# Tuning a nanobody against a RelE/StbE-family toxin

The starting design is a 121-residue nanobody against a type II toxin-antitoxin mRNA interferase toxin of the RelE/StbE family, from the DPANN group. All structures and outcomes here are computed, not measured.

Target sequence: MYKIILKERALRFFSKLDKLPQKIIGKKIEKLKDNPRLGKPLTGPFSGLWSLRIEKYRCIYAINDNELIVVVIEIGHRKNIY

Starting nanobody: QVQLQESGGGLVQPGGSLRLSCAASGRINSYTPMSWFRQAPGKEREFVATADWDGRSTFYADSVQGRFTVSRDNAKNTVYLQMNSLKPEDTAVYYCAIPDSLLRRDRYDYWGQGTQVTVSS

Numbering runs sequentially along each chain rather than following an antibody scheme.

The nanobody grips the target's Gly44 to Leu49 loop with all three CDRs and framework Phe47. Binder Tyr31, Trp53, Leu102 and Leu103 lie against neighboring target strands, while binder Asp100 and Ser101 make polar contacts with target Arg9 and Glu74.

## Design 1: P33Y, S57Q

In CDR1, Pro33 rests against target Phe46 and Leu49. In CDR2, Ser57 just grazes target Ser47 and Gly48.

The double mutant is predicted to bind far less avidly than the starting design. No reliable pose emerges. Tyrosine may be too bulky for proline's spot, though the glutamine could also be responsible.

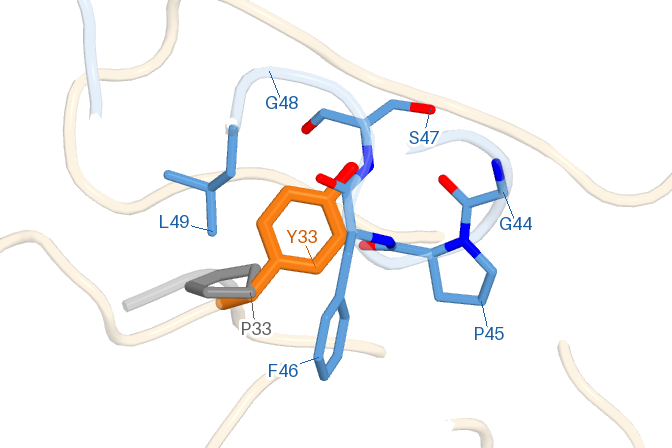
P33Y laid onto the earlier pose beside target Gly44 to Leu49, with the old side chain gray, the new one orange and target residues blue. In every panel, a dashed line is a polar contact in that particular model; the text goes by what most predictions agree on, which may be fewer bonds.

## Design 2: S101R, L102F, R105Y

All three sit in CDR3. Ser101 hydrogen-bonds to target Glu74, as does the backbone of Leu102, whose side chain nestles among target Phe46, Leu49, Ile60 and Ile73. Arg105 lies near a like charge, target Arg58.

The computed verdict is strongly destabilizing for binding, with no trustworthy pose. Any relief from removing the repulsion may be outweighed by crowding three large replacements into one loop.

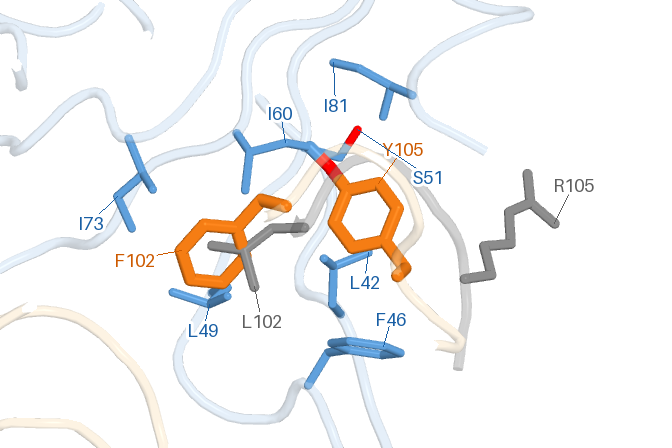
L102F and R105Y, with target residues including Phe46, Leu49, Ile60 and Ile73.

## Design 3: T50I, R105Y

CDR2's Thr50 lies against target Pro45, and binder Arg105 is close to target Arg58.

Carrying these mutations, the binder is predicted to bind much worse than the starting design, and it cannot be placed with confidence. Isoleucine adds bulk and removes a hydroxyl next to the target loop, but R105Y, shared with design 2, is just as much a suspect.

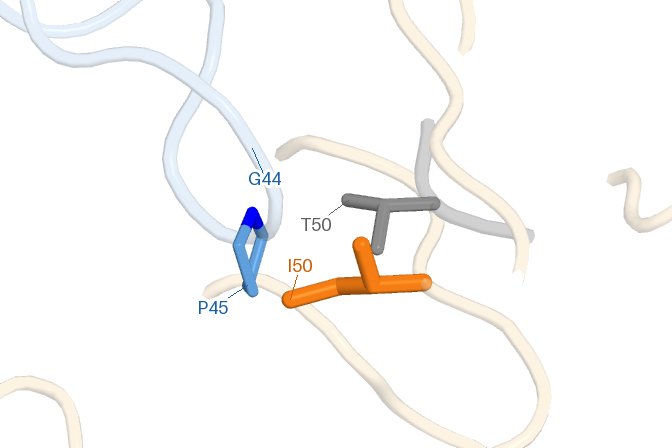
T50I beside target Gly44 and Pro45.

## Design 4: L102F, R107W

Binder Leu102 occupies the hydrophobic patch around target Phe46 and Ile60. Arg107, further along CDR3, has no consistent contact.

This mutant is expected to bind less avidly than the starting design. Phe102 keeps leucine's contacts, Trp107 only brushes target Phe46, and binder Tyr108 picks up target Pro45. However, binder Leu103 loses target Ile60, so the larger rings may be nudging CDR3 out of its seat.

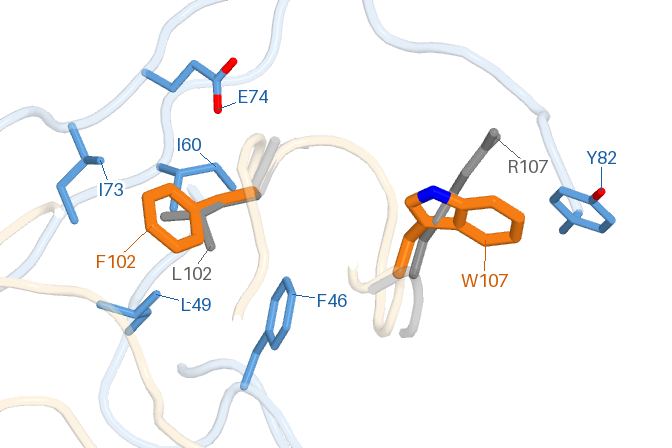
L102F and R107W, with target residues including Phe46, Leu49, Ile60, Ile73 and Glu74.

## Design 5: S57Y, F59A, S101G

Binder Ser57 skims target Ser47 and Gly48, Phe59 covers target Gly44 and Pro45, and Ser101 hydrogen-bonds to target Glu74.

The change is modelled as strongly destabilizing for binding, and no credible pose is found. Stripping away both an aromatic contact and a hydrogen bond is a plausible cause, although the new tyrosine cannot be ruled out.

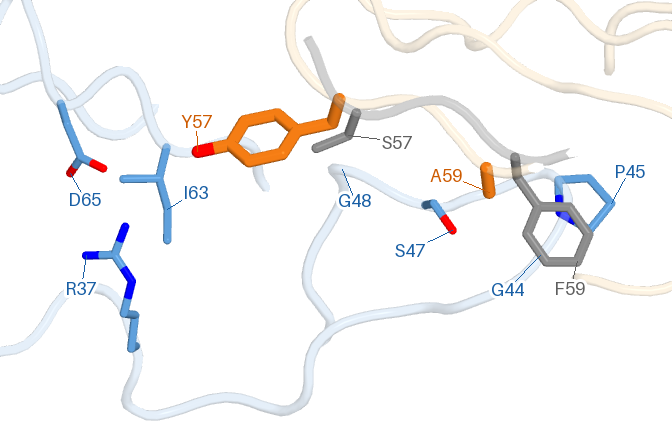
F59A and S57Y, with target residues including Gly44, Pro45, Ser47 and Gly48.

## Design 6: S101Y, R105L, Y108L

In CDR3, Ser101 bonds to target Glu74, Arg105 sits near target Arg58, and Tyr108 leans on target Phe46.

With these mutations, the binder is predicted to bind about like the starting design, which remains the best design so far. Tyr101 rests on target Glu74 instead of bonding to it, Leu105 meets target Leu42 and Phe46, and Leu108 meets target Pro45 and Phe46.

Elsewhere, binder Tyr31 and Ser35 gain hydrogen bonds and Phe37 reaches target Pro45, but binder Tyr31, Trp53 and Phe59 each lose a packing contact. The gains and losses appear to cancel.

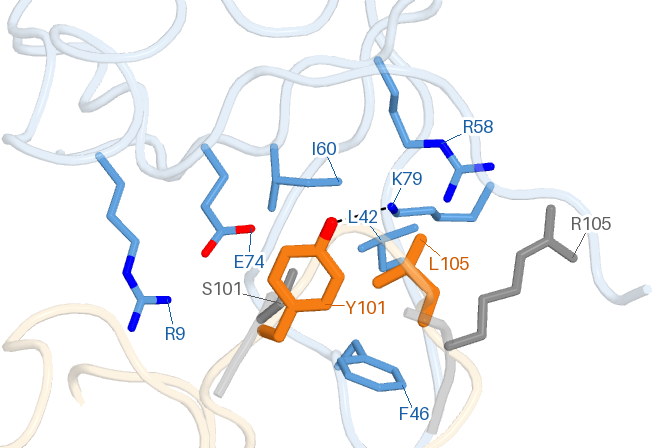
R105L and S101Y, with target residues including Leu42, Phe46, Arg58 and Glu74.

## Design 7: T50S, L103M

Binder Thr50 touches target Pro45, while Leu103 lies across target Arg58, Ile60 and Glu74.

The mutant is predicted to bind more avidly than the starting design and becomes the best design so far. Ser50 keeps its packing and adds a hydrogen bond to the backbone of target Pro45. Met103 gains a backbone hydrogen bond to target Arg58 and extends to target Ile75 and Gly76. Binder Arg27 also forms a salt bridge with target Glu8.

Dropping a methyl may let the hydroxyl approach the loop, and unbranched methionine may follow the strand surface better. Neither is tested alone.

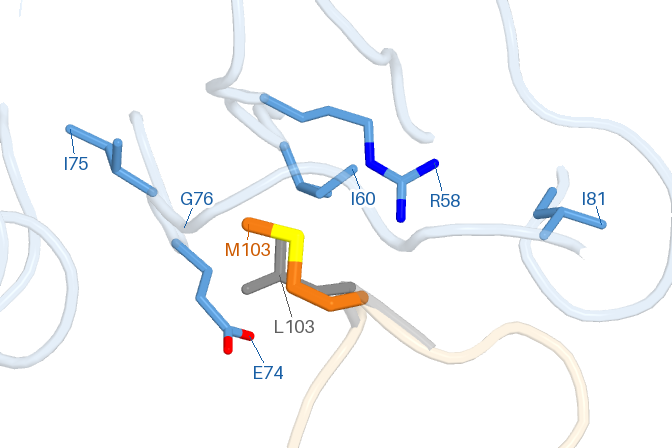
L103M with target residues including Arg58, Ile60, Glu74, Ile75 and Gly76.

## Design 8: D52S, L102M

CDR2's Asp52 presses against target Gly48. Binder Leu102 contacts target Phe46, Leu49, Ile60 and Ile73.

The computed verdict is stabilizing for binding, so both mutations carry forward into the new best design so far. Ser52 only grazes target Ser47 and Gly48. Met102 keeps the backbone bond to target Glu74 but gives up target Ile73, and binder Pro33 loses target Leu49.

The contacts don't explain the gain. One possibility is that serine avoids the cost of pulling water off a carboxylate that has no charged partner.

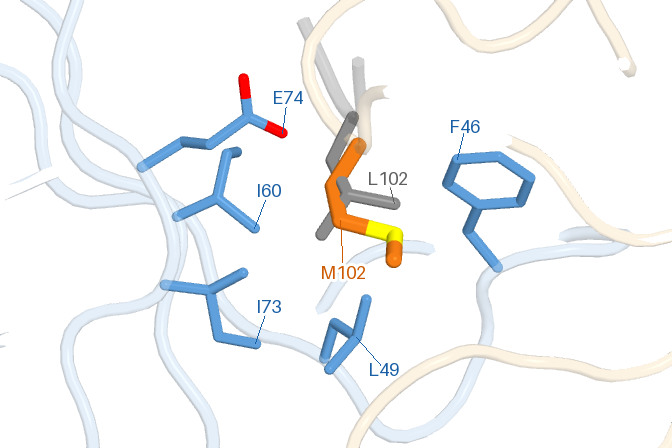
L102M with target Phe46, Leu49, Ile60, Ile73 and Glu74.

## Design 9: Y31F, D100I

CDR1's Tyr31 sits on target Ala62, Val71 and Ile73. CDR3's Asp100 holds target Arg9 through a salt bridge and a backbone hydrogen bond.

Carrying this pair, the binder is expected to bind worse than the best design so far. Phe31 trades target Ala62 for Lys7, and Ile100 hardly reaches target Arg9. Losing both polar links to that arginine is the likelier cost, though the tyrosine hydroxyl may matter too.

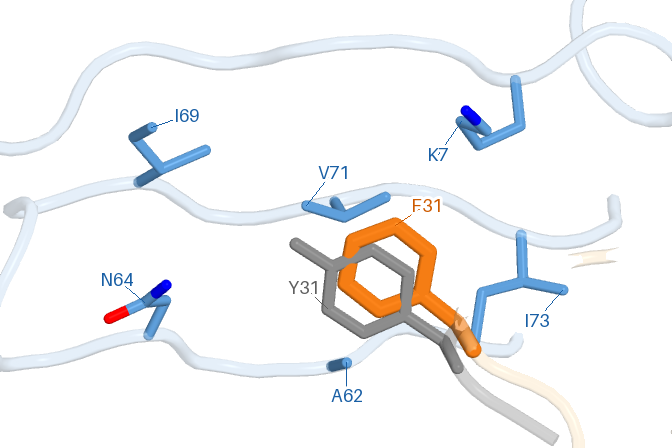
Y31F with target residues including Lys7, Ala62, Val71 and Ile73.

## Design 10: Y31N, Y108W

Binder Tyr31 covers target Ala62, Val71 and Ile73, and Tyr108 contacts target Phe46.

This mutant is predicted to bind far less avidly than the best design so far. Asn31 hydrogen-bonds to target Lys7 but keeps only Ile73 of its former partners. Trp108 adds target Pro45, while binder Trp53 loses target Asn64. An exposed hydrogen bond is probably poor compensation for a ring covering a hydrophobic patch.

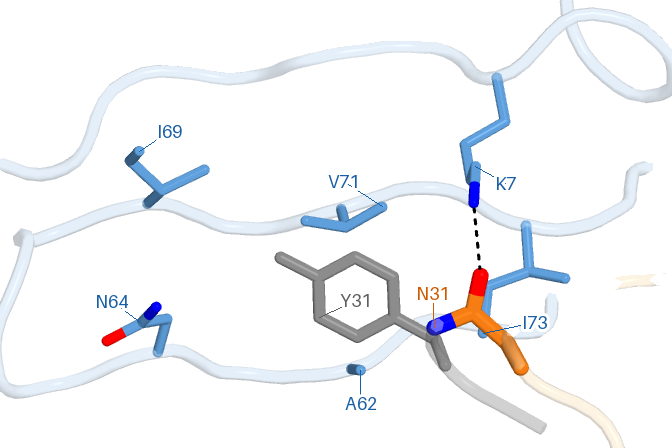
Y31N with target residues including Lys7, Ala62, Val71 and Ile73.

## Design 11: Y31F, P33L, M103R

Binder Tyr31 lies on the patch around target Val71, and Pro33 touches target Phe46. Met103 spans target Arg58, Ile60, Glu74 and Gly76, with a backbone bond to Arg58.

The trio is modelled as strongly destabilizing for binding and yields no dependable pose. Y31F still allowed a pose in design 9, which points toward the other two. Leucine may reshape CDR1, and arginine would put a positive charge beside target Arg58.

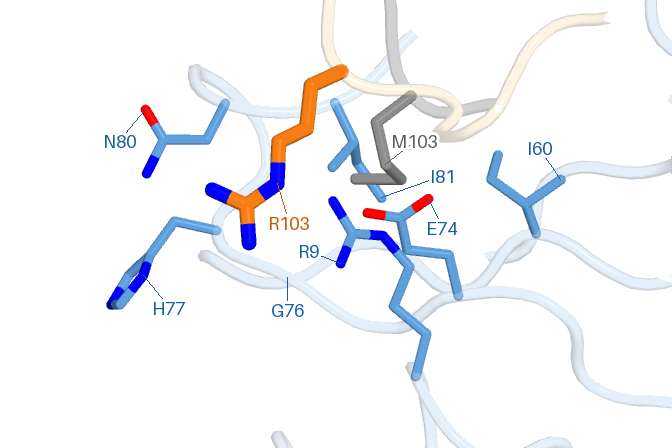
M103R with target residues including Ile60, Glu74 and Gly76.

## Design 12: S30R, S57L, R107M

CDR1's Ser30 barely reaches target Lys7, CDR2's Ser57 now rests on target Ser47, and CDR3's Arg107 has no lasting partner.

Carrying these three, the binder is predicted to bind better, making this the best design so far. Arg30 forms a salt bridge with target Glu67, Leu57 stays against target Ser47, and Met107 lightly touches target Phe46. The added charge pair at the rim is the most visible explanation, but the two hydrophobic replacements may contribute.

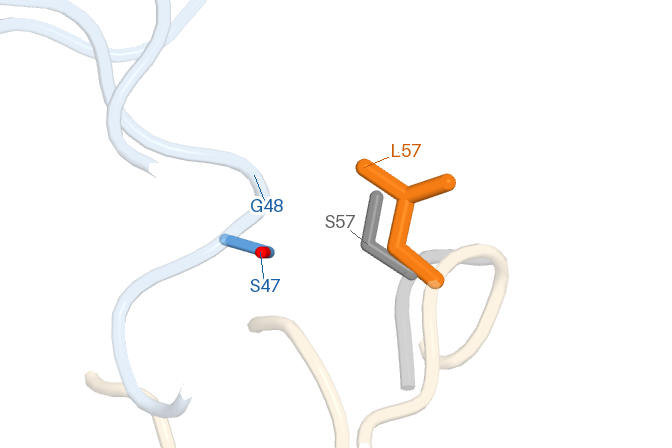
S57L beside target Ser47 and Gly48.

## Design 13: S50G, D100G

Binder Ser50 both touches and hydrogen-bonds to target Pro45, while Asp100 pairs with target Arg9.

The double glycine mutant is expected to bind far less avidly than the best design so far. Gly50 makes no stable contact, and Gly100 keeps only the backbone bond to target Arg9. Binder Arg30 loses its salt bridge, Phe47 leaves target Pro45, and Arg27 ends up near target Arg12, a like charge.

Some packing shifts around binder Pro33 and Trp53 as well. Removing two polar anchors probably lets the whole nanobody slip.

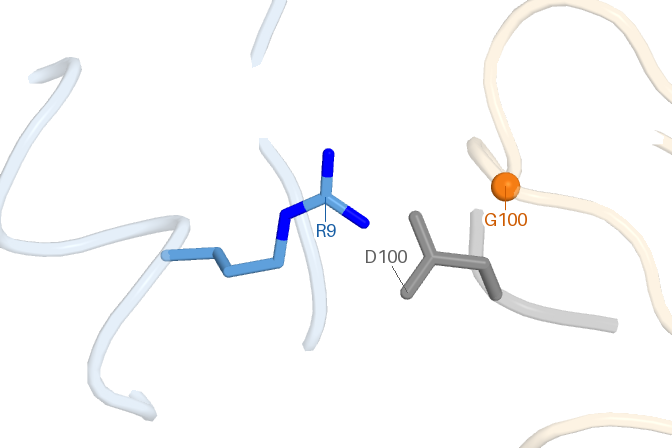
D100G beside target Arg9.

## Design 14: R27K, S35D

Binder Arg27 forms a salt bridge with target Glu8, and Ser35 just brushes target Pro45.

The predicted verdict is strongly destabilizing for binding. Lys27 preserves the bridge, but Asp35 finds no steady partner. Binder Tyr31 moves off target Ala62 and Val71 onto Leu49, Pro33 and Ser52 meet target Pro45, and Arg30 loses target Glu67. An unpaired charge near the nonpolar proline could be driving this shift, though the lysine is not cleared.

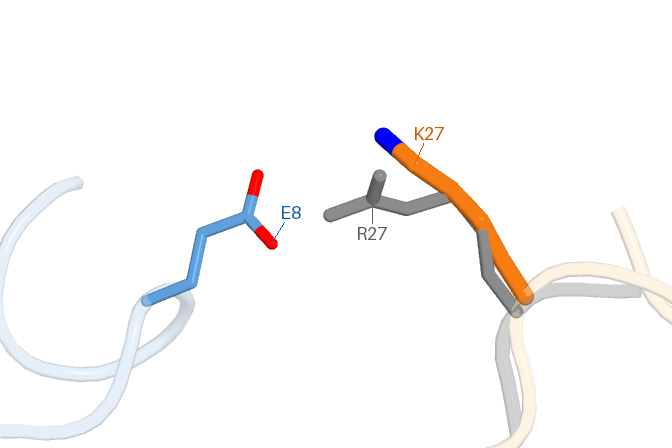
R27K beside target Glu8, with the old binder laid onto the new pose.

## Design 15: Y31V, F59V, S101D

Binder Tyr31 covers target Ala62, Val71 and Ile73, Phe59 covers target Gly44 and Pro45, and Ser101 bonds to target Glu74.

With these mutations, the binder is predicted to bind much worse than the best design so far, and no convincing pose remains. Two rings shrink to valine and an acid lands next to target Glu74, any of which could hurt.

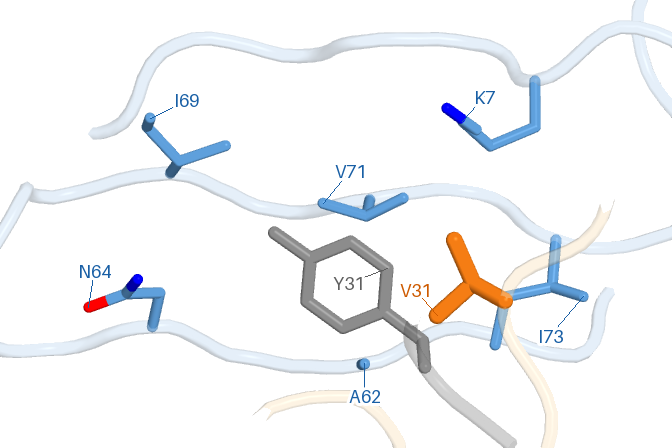
Y31V with target residues including Ala62, Val71 and Ile73.

## Design 16: R30N, S52D

Binder Arg30 pairs with target Glu67, while Ser52 sits lightly by target Ser47 and Gly48.

The mutant is computed to bind far less avidly than the best design so far. Asn30 has no regular contact, and Asp52 returns to target Gly48. This fits the ideas that the salt bridge helps and that aspartate is costly here, without separating them.

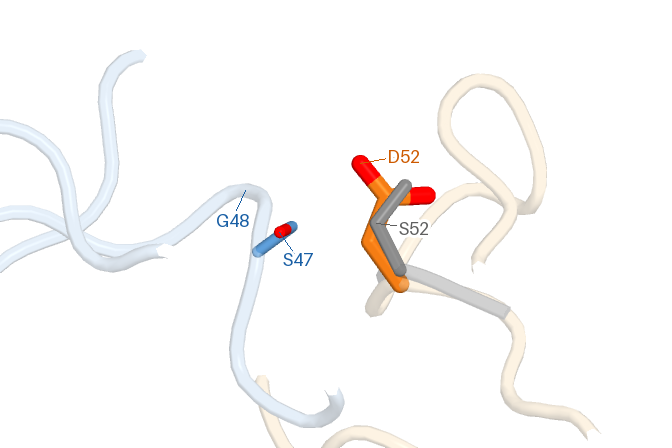
S52D beside target Ser47 and Gly48.

## The best design and what this target wants

Design 12 is the best overall, carrying S30R, T50S, D52S, S57L, L102M, L103M and R107M. Its interface is modelled with confidence, and it is predicted to bind far better than the start.

Final nanobody: QVQLQESGGGLVQPGGSLRLSCAASGRINRYTPMSWFRQAPGKEREFVASASWDGRLTFYADSVQGRFTVSRDNAKNTVYLQMNSLKPEDTAVYYCAIPDSMMRRDMYDYWGQGTQVTVSS

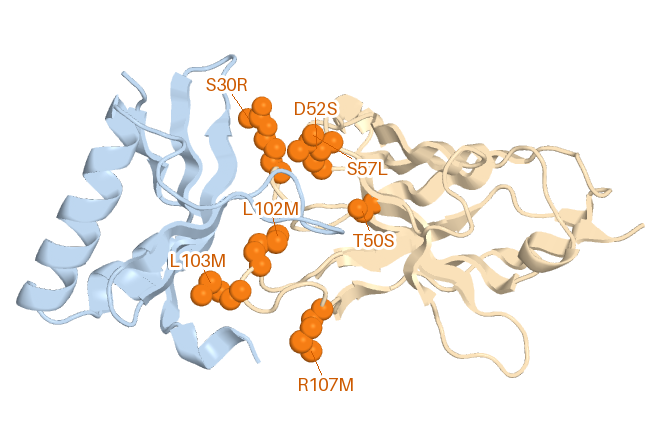
The whole final complex, with the target pale blue, the binder pale orange and side chains that differ from the start as orange spheres.

Every design changes several residues, so preferences at single positions are inferences. Around the target's Pro45 and Phe46 loop, the predictions favor keeping binder Pro33, Phe47, Phe59 and Pro99, with small hydroxyl side chains at 50 and 52. On the strands, they favor binder Tyr31 over target Ala62, Val71 and Ile73, and flexible methionines at 102 and 103 near target Ile60, with backbone bonds to target Glu74 and Arg58.

At the rim, they favor complementary charges: binder Arg27 with target Glu8, Arg30 with target Glu67, and Asp100 with target Arg9. Binder positions 101, 105 and 108 tolerate one joint replacement with no predicted gain.

The predictions argue against shrinking the binder's rings at 31 and 59, adding bulk at 33 or 50, placing an aromatic at 102 or a positive charge at 103, and putting acids at 35, 52 or 101.